The binder covered a mostly helical face of a Bacillus acyl carrier protein, where a small hydrophobic patch lay among acidic and basic side chains. It was an antibody Fv, and its heavy and light chain residues are marked H: and L:, numbered sequentially along each chain. Target residues have no prefix. All structures and binding changes here were computed rather than measured.

Target: MSETISKKVRLIISDVAEMEIEQIDFNSDLIDDLGIDSMMTLEIVTELERTFHIKLEEEELQDITDVNSVIEVVSKKIK

Starting design: VH: QVQLQESGGGLVNLGGSMTLSCVASGFAFEDYEMSWVRQTPEKTLELVAAIDDEGEDAYYPDTLKGRVTISRDNAKKTLYLQMSSLNFEDTALYYCARFTYKSYSFGYWGQGTTVTVSS VL: DIELTQSPPSLPVSLGDQVSISCRSSQSLLDSVGTNLLHWYLQKPGQSPKLVIYKASNRASGVPDRFSGSGSGTDFTLKISRVAAEDLGLYFCSQSLQLPWTFGSGTKLEIK

Co-folded model of the target and the binder:
């Protein structure tokens, strides 16, 4: 099931950033490597909240820097 | 480039069966939920079936349950629709469509394959 | 199932006209995160449907800014400010809030 979360997170990021999923590595920095700006970040968060039925708080969003950190934050909220 | 190409349509007798195929290219097919949508001669669009990325969970509208089966072969990047007990209401143009998270909708559609049910 | 009622069913126009197409939903299309899951497709003659507007008001990639979408909840509008020849065809609204995803009955935009 953590593989399913990881896969869906990467897919959401790739869709919003309009990149191929092969370009999305777990260690990819959202800003520096993937070019994700603040508008895209809000879009990604919205899709994550809809997909996983969670609510991400501002404190949790501060921990997000790369793809792995997104997966970790989402995983913690799901349990 | 995302491409979806349906095939397998044609003329089929009332009560018959057929299988449609959709070959995907230009994207990681195995990662995406896929659907079949049909367009009747009256131009009405209807969801026929949907399937998750692994092929483990499928959705069918109540009016079609028991007569249609959606499946996929991720190694061949191919989506299938099996239909049985065909009736005149199944005459339609059948599209393969890909779900896209950004739009939360069908972002990509194939060209369609026509099924004509005759007596 | 969520029913989508489109009007008008046919819309004869001259090139350069401003037009509006309406879609009314049998229930609210706002989801749990505040997004209207209402979309607009254009099907040009002999072609498959293509996404024009998603989530009520966002233009799909490559769609010119003469297209705009508005509305919330149950009432939605697609507007084309200066109709071009490439805009002619059959328009559908669609909802993705609940399965089965459903489509409006269509509006045919055609030359007078």
């Amino acid at each position: 099931m953590s593989e399913t979360i990881s896969k869906k997170v990467r897919l959401i990021i790739s869709d919003v950033a309009e990149m191929e999923i092969e370009q999305i590595d777990f260690n990819s920095d959202l800003i520096d490597d993937l070019g994700i700006d603040s508008m895209m970040t809000l879009e990604i968060v919205t899709e994550l909240e809809r997909t996983f039925h969670i609510k991400l708080e501002e404190e949790e969003l501060q921990d997000i820097t790369d793809v792995n950190s997104v997966i970790e934050v989402v995983s913690k909220k799901i349990k | 480039q995302v491409q979806l190409q349906e095939s397998g349509g044609g003329l089929v007798n009332l009560g018959g069966s057929m299988t449609l195929s959709c070959v995907a290219s230009g994207f990681a097919f195995e990662d995406y939920e896929m659907s079949w949508v049909r367009q009747t001669p009256e131009k009405t669009l209807e969801l026929v079936a949907a399937i998750d990325d692994e092929g483990e969970d499928a959705y069918y509208p109540d009016t079609l349950k028991g007569r249609v089966t959606i499946s996929r072969d991720n190694a061949k990047k191919t989506l299938y629709l099996q239909m049985s007990s065909l009736n005149f209401e199944d005459t339609a143009l059948y599209y393969c469509a890909r779900f896209t998270y950004k739009s939360y909708s069908f972002g990509y559609w194939g060209q369609g394959t026509t099924v004509t049910v005759s007596s | 199932d969520i029913e989508l009622t489109q009007s008008p069913p046919s819309l004869p126009v001259s090139l350069g006209d401003q037009v509006s197409i309406s879609c009314r939903s049998s229930q609210s299309l706002l989801d749990s995160v505040g997004t209207n899951l209402l979309h607009w497709y254009l099907q040009k003659p002999g072609q498959s449907p293509k996404l024009v507007i998603y989530k009520a008001s966002n233009r799909a990639s490559g769609v010119p800014d003469r297209f705009s979408g508005s509305g919330s909840g149950t009432d939605f509008t697609l507007k084309i400010s200066r109709v071009a020849a490439e805009d002619l065809g059959l328009y559908f609204c669609s909802q993705s809030l609940q399965l089965p995803w459903t489509f409006g009955s269509g509006t045919k935009l055609e030359i007078k």

Step 1 paired H:Y101N with L:T35F. The tyrosine, in CDR-H3, lay against L11, I12 and D15, its backbone hydrogen-bonded to D15. The CDR-L1 threonine hydrogen-bonded to R50. In terms of predicted binding, the pair was a large setback from the starting design. No reliable pose emerged. Lost hydrophobic surface or the lost threonine hydroxyl could have been responsible.

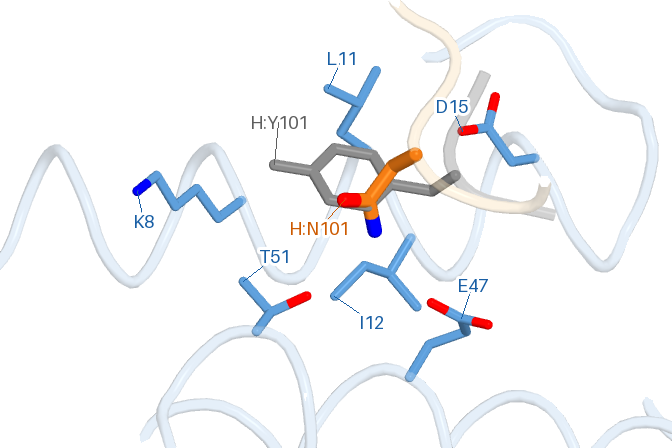
H:Y101N near L11, I12 and D15, with the old side chain gray, the new one orange and target residues blue. In every panel, a dashed line is a polar contact in that particular model; a bond that most other predictions lack is treated as absent in the text.

Step 2 made L:D31E and L:V33Q in CDR-L1. The aspartate formed a salt bridge with R50, and the valine rested on T46, E49 and R50. The pair was evaluated for binding, and the prediction was strongly unfavorable. Its placement was uncertain, though both side chains were longer and may have fitted poorly around R50.

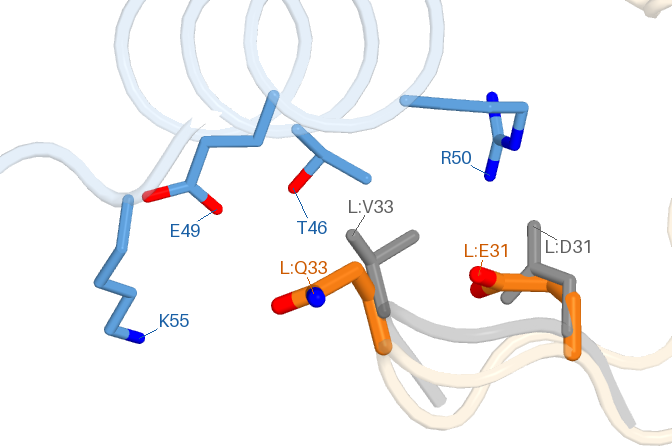
L:D31E and L:V33Q laid onto the earlier pose, near T46, E49 and R50.

Step 3 was H:K102D alone. This CDR-H3 lysine touched D15 and V16 and formed a salt bridge with E18. The variant showed greatly reduced predicted binding. The model could not place it confidently, but a carboxylate facing D15 and E18 would probably turn attraction into repulsion.

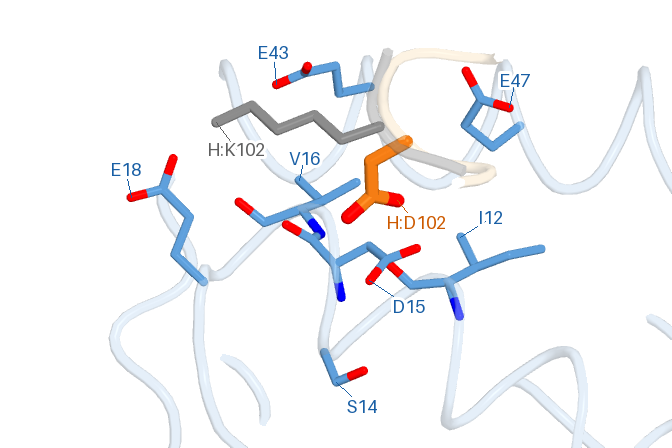
H:K102D laid onto the earlier pose, near D15, V16 and E18.

Step 4 combined H:T100R and H:Y101L, replacing the CDR-H3 threonine that touched D15 and the tyrosine on L11 and I12. For predicted binding, this was a setback from the best design so far. No dependable contacts emerged. Arginine might be expected to suit D15, but any benefit did not rescue the pair.

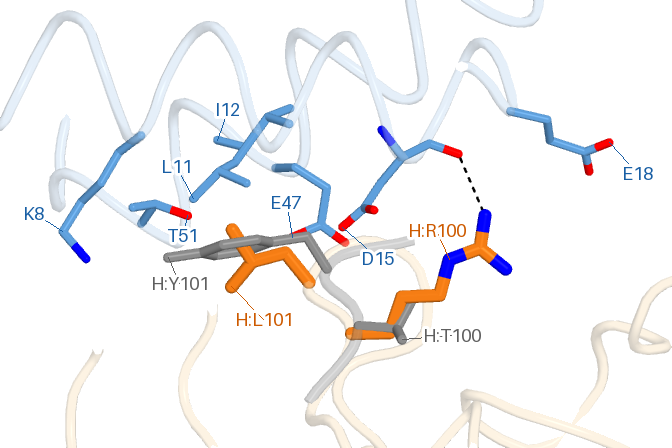
H:T100R and H:Y101L near L11, I12 and D15.

Step 5 joined H:Y101L with H:K102Y, changing the residues on L11 and I12 and beside E18. The computed verdict on binding was strongly unfavorable, and the pose was unresolved. Moving the aromatic ring along by one position also removed a positive charge, which plausibly added to the cost.

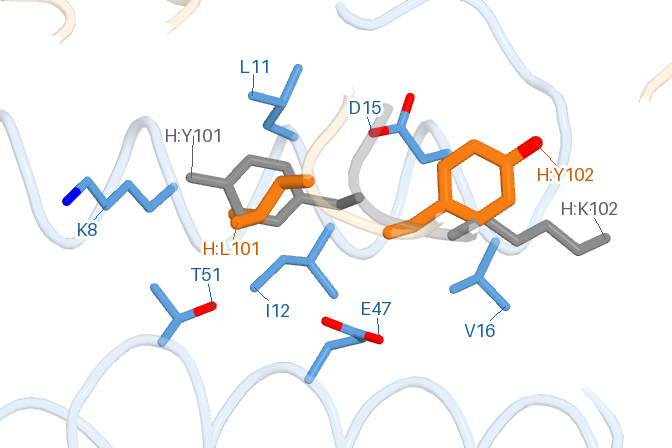
H:Y101L and H:K102Y near L11, I12, D15 and V16.

Step 6 tried H:A28S in CDR-H1, where alanine only grazed I21 and E22. The variant showed essentially unchanged predicted binding and was not kept. Serine gained a hydrogen bond to E22, but such a bond at the rim may merely replace one with water.

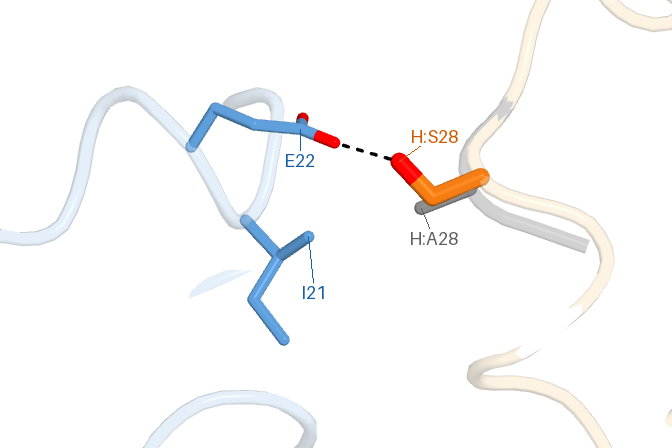
H:A28S beside I21 and E22.

Step 7 paired H:T100I with L:N58R. The threonine touched D15, while the CDR-L2 asparagine had no persistent target contact. In terms of predicted binding, this improved on the best design so far, and both swaps were carried forward. Isoleucine still lay against D15, arginine formed a salt bridge with E43, and L:S61 gained a hydrogen bond to E18. The added charge pair was an appealing explanation, but neither swap was tested alone.

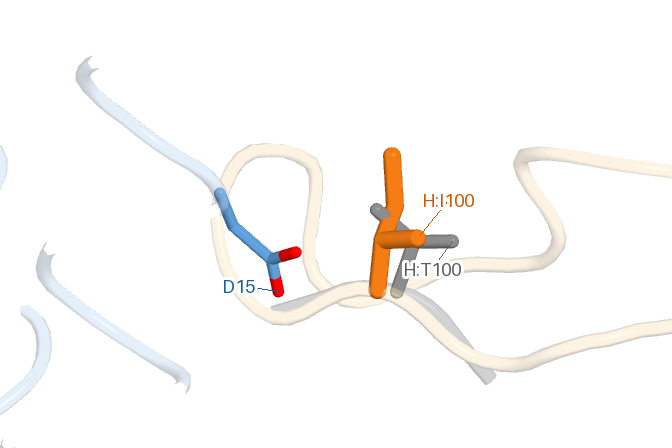
H:T100I beside D15.

Step 8 made H:Y101L and L:V33I, changing the tyrosine on L11 and I12 and the valine by E49 and R50. The predicted effect on binding was strongly unfavorable. No trustworthy pose was found. Both positions stayed hydrophobic, suggesting that shape mattered too.

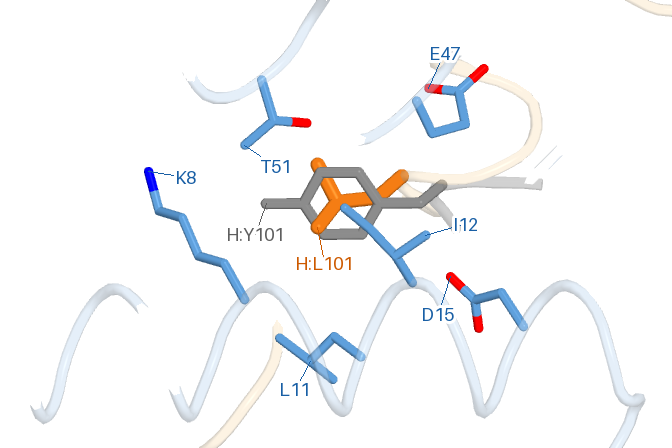
H:Y101L near L11, I12 and D15.

Step 9 combined H:G26N and H:I100H. The CDR-H1 glycine brushed E20, and the isoleucine rested on D15. The variant showed much weaker predicted binding, with no settled pose. Histidine may have fitted badly where two branched side chains had served, though its effect was not isolated.

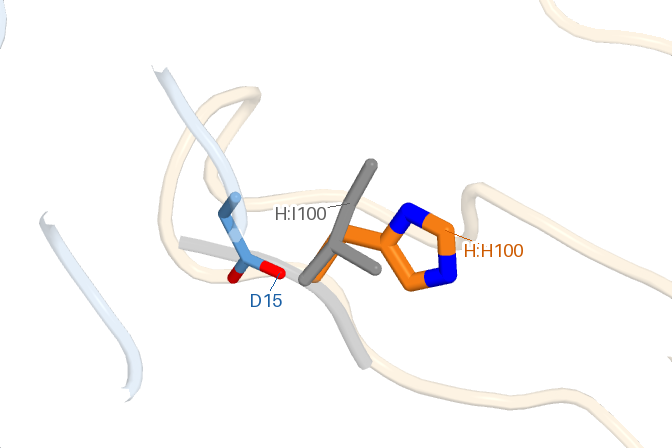
H:I100H laid onto the earlier pose, beside D15.

Step 10 tried H:D31I in CDR-H1 and H:D53W in CDR-H2. Both aspartates formed salt bridges with K7, and H:D31 also touched I21. Predicted binding fell far behind the best design so far. The pose was uncertain, but leaving K7 with hydrophobic groups in place of both acidic partners was a likely cause.

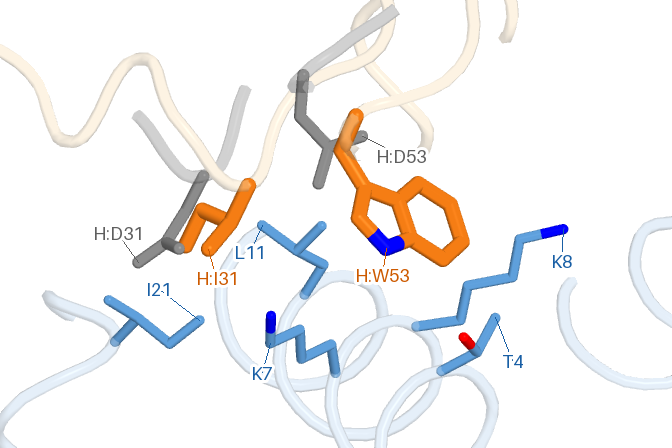
H:D31I and H:D53W near K7, L11 and I21.

Step 11 paired H:I100N with H:Y101L, replacing the neighbors that covered D15, L11 and I12. On binding, the model's call was strongly unfavorable. It gave no reliable contacts, though both swaps trimmed nonpolar surface from the loop and may have loosened its fit.

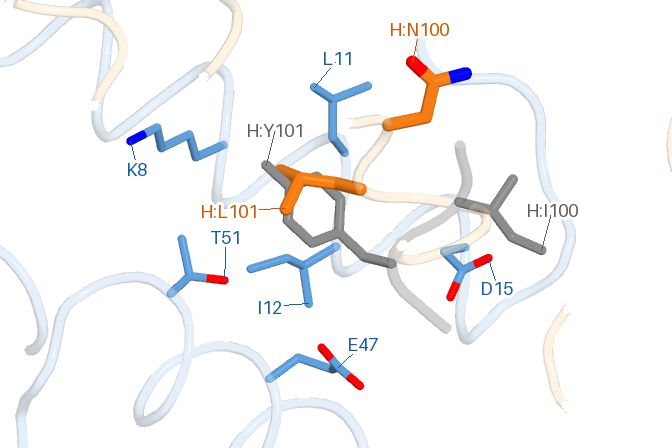
H:I100N and H:Y101L near L11, I12 and D15.

Step 12 made H:A28S and H:Y101L, at the alanine near E22 and the tyrosine on L11 and I12. The variant showed sharply reduced predicted binding and could not be placed with confidence. Since H:A28S had been neutral alone, leucine was the likely cause, perhaps because it could not reproduce the ring's broad packing surface.

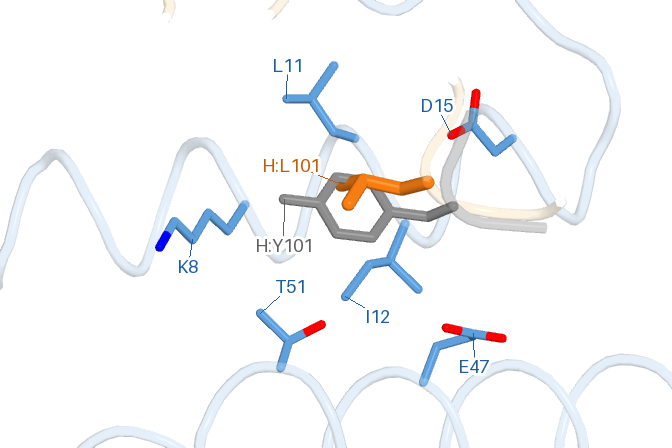
H:Y101L near L11, I12 and D15.

Step 13 was H:Y32R alone, at a CDR-H1 tyrosine that lay on L11. In terms of predicted binding, it was a large improvement over the best design so far and was kept. Arginine retained the L11 contact and added a hydrogen bond to S14 and a salt bridge with D15, while H:D31 lost contact with I21. Its aliphatic stem apparently took over the packing as its charged tip reached polar partners.

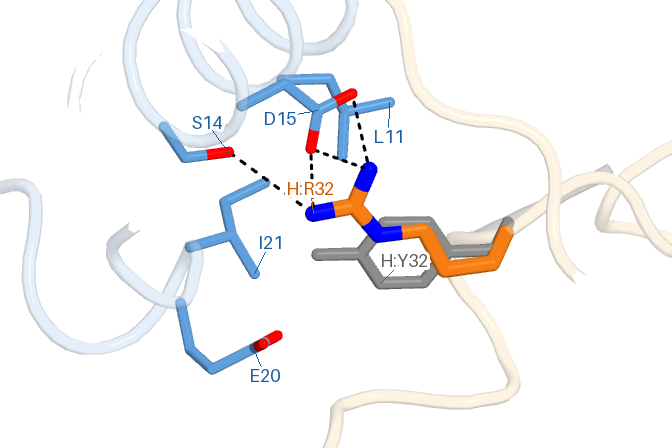
H:Y32R near L11, S14 and D15.

Step 14 combined H:I100N and H:K102Y. The isoleucine touched D15. The lysine touched D15 and V16, bonded to the V16 backbone and paired with E18. The binding prediction was strongly unfavorable. Asparagine still touched D15, and tyrosine lay against D15, V16 and E43, hydrogen-bonding to E43. However, the E18 salt bridge and V16 backbone bond disappeared, as did H:Y101's packing on D15 and a hydrogen bond from L:Y54 to E43. A neutral ring seemed a poor substitute for lysine among these acids, though asparagine may have contributed.

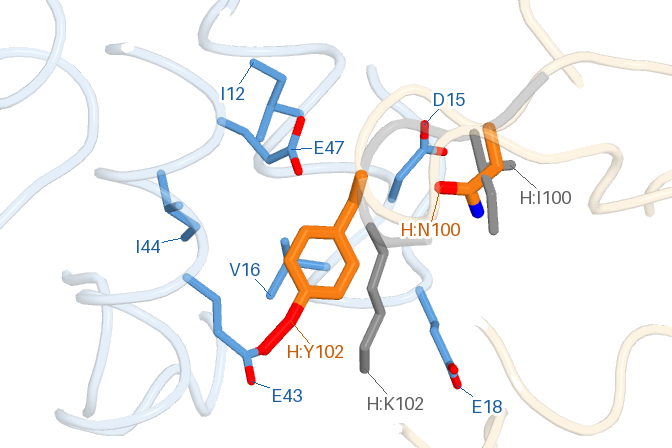
H:I100N and H:K102Y near D15, V16, E18 and E43.

Step 15 joined H:Y101L with L:R58N, changing the tyrosine on L11 and I12 and the arginine paired with E43. The variant showed far weaker predicted binding and no dependable pose. Giving up the salt bridge may have compounded the loss of the ring.

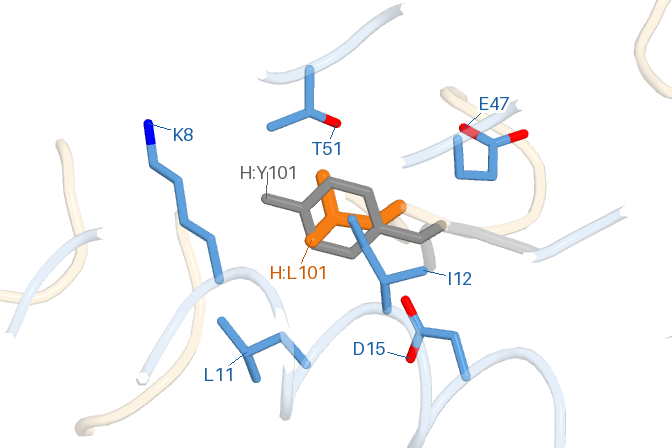
H:Y101L near L11, I12 and D15.

Step 16 paired H:G26N with L:V33I. The glycine skimmed E20, and the valine rested on E49 and R50. Predicted binding improved over the best design so far, and both swaps were kept. Each new residue made much the same contacts as the old, while H:K102 gained packing on E43 and L:L37 on R50. The interface may have settled more closely, but the contacts did not show which swap helped. Their earlier losses in steps 8 and 9 probably owed more to the accompanying CDR-H3 swaps.

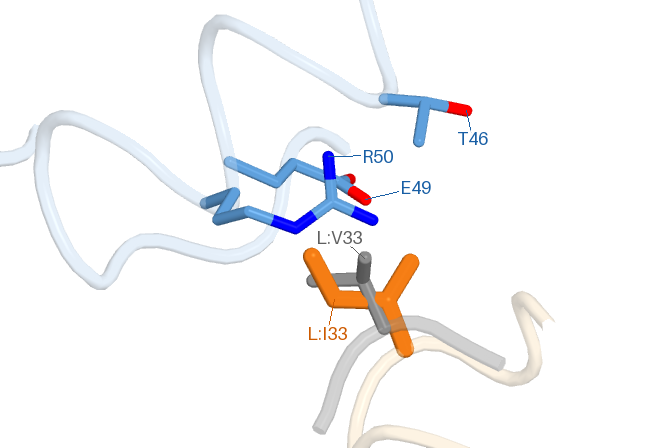
L:V33I near T46, E49 and R50.

Step 17 made H:N26Q and L:D31N. The asparagine lay at the edge of E20, and the aspartate formed a salt bridge with R50. The computed effect on binding was strongly unfavorable, and the pose was uncertain. Losing the charge opposite R50 seemed the likelier cause, although the swaps were not separated.

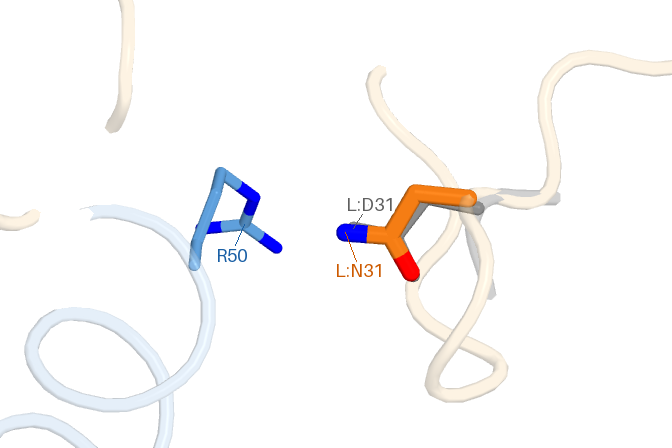
L:D31N laid onto the earlier pose, beside R50.

The best design overall came from step 16 and carried H:G26N, H:Y32R, H:T100I, L:V33I and L:N58R. It had a confidently modelled interface and was predicted to bind far better than the start.

Final design: VH: QVQLQESGGGLVNLGGSMTLSCVASNFAFEDREMSWVRQTPEKTLELVAAIDDEGEDAYYPDTLKGRVTISRDNAKKTLYLQMSSLNFEDTALYYCARFIYKSYSFGYWGQGTTVTVSS VL: DIELTQSPPSLPVSLGDQVSISCRSSQSLLDSIGTNLLHWYLQKPGQSPKLVIYKASRRASGVPDRFSGSGSGTDFTLKISRVAAEDLGLYFCSQSLQLPWTFGSGTKLEIK

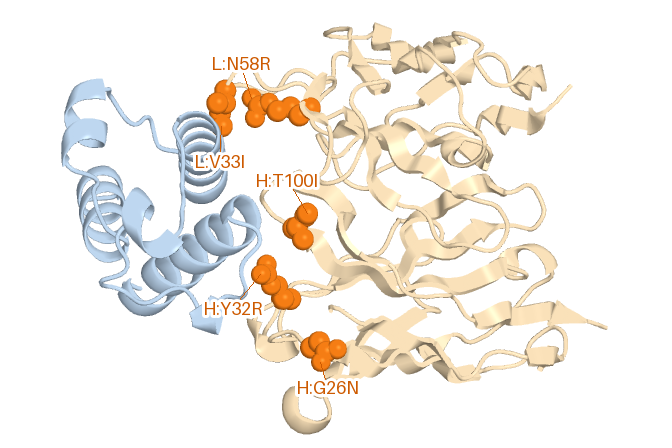
The final complex, with the target pale blue, the binder pale orange and side chains that differ from the start as orange spheres.

For this target, the predictions favor a hydrophobic center surrounded by matched charges. Tyrosine at H:101 covered L11 and I12, and every variant replacing it fared worse. The acidic side favors basic partners: arginine at H:32, the clearest single gain, joined H:R98 at D15, lysine at H:102 reached E18 and E43, and arginine at L:58 also paired with E43. The basic residues favor aspartates, at H:31 and H:53 for K7 and at L:31 for R50, where L:T35 added a hydrogen bond. Branched hydrophobic side chains suited H:100 and L:33, though their separate contributions were unresolved.

The predictions argue against shrinking H:Y101, reversing or removing the charge at H:102, or stripping K7 and R50 of their acidic partners. Even glutamate at L:31 was part of a losing pair, so reach may matter alongside charge. An extra hydrogen bond at the rim, as at H:28, offered no predicted gain by itself.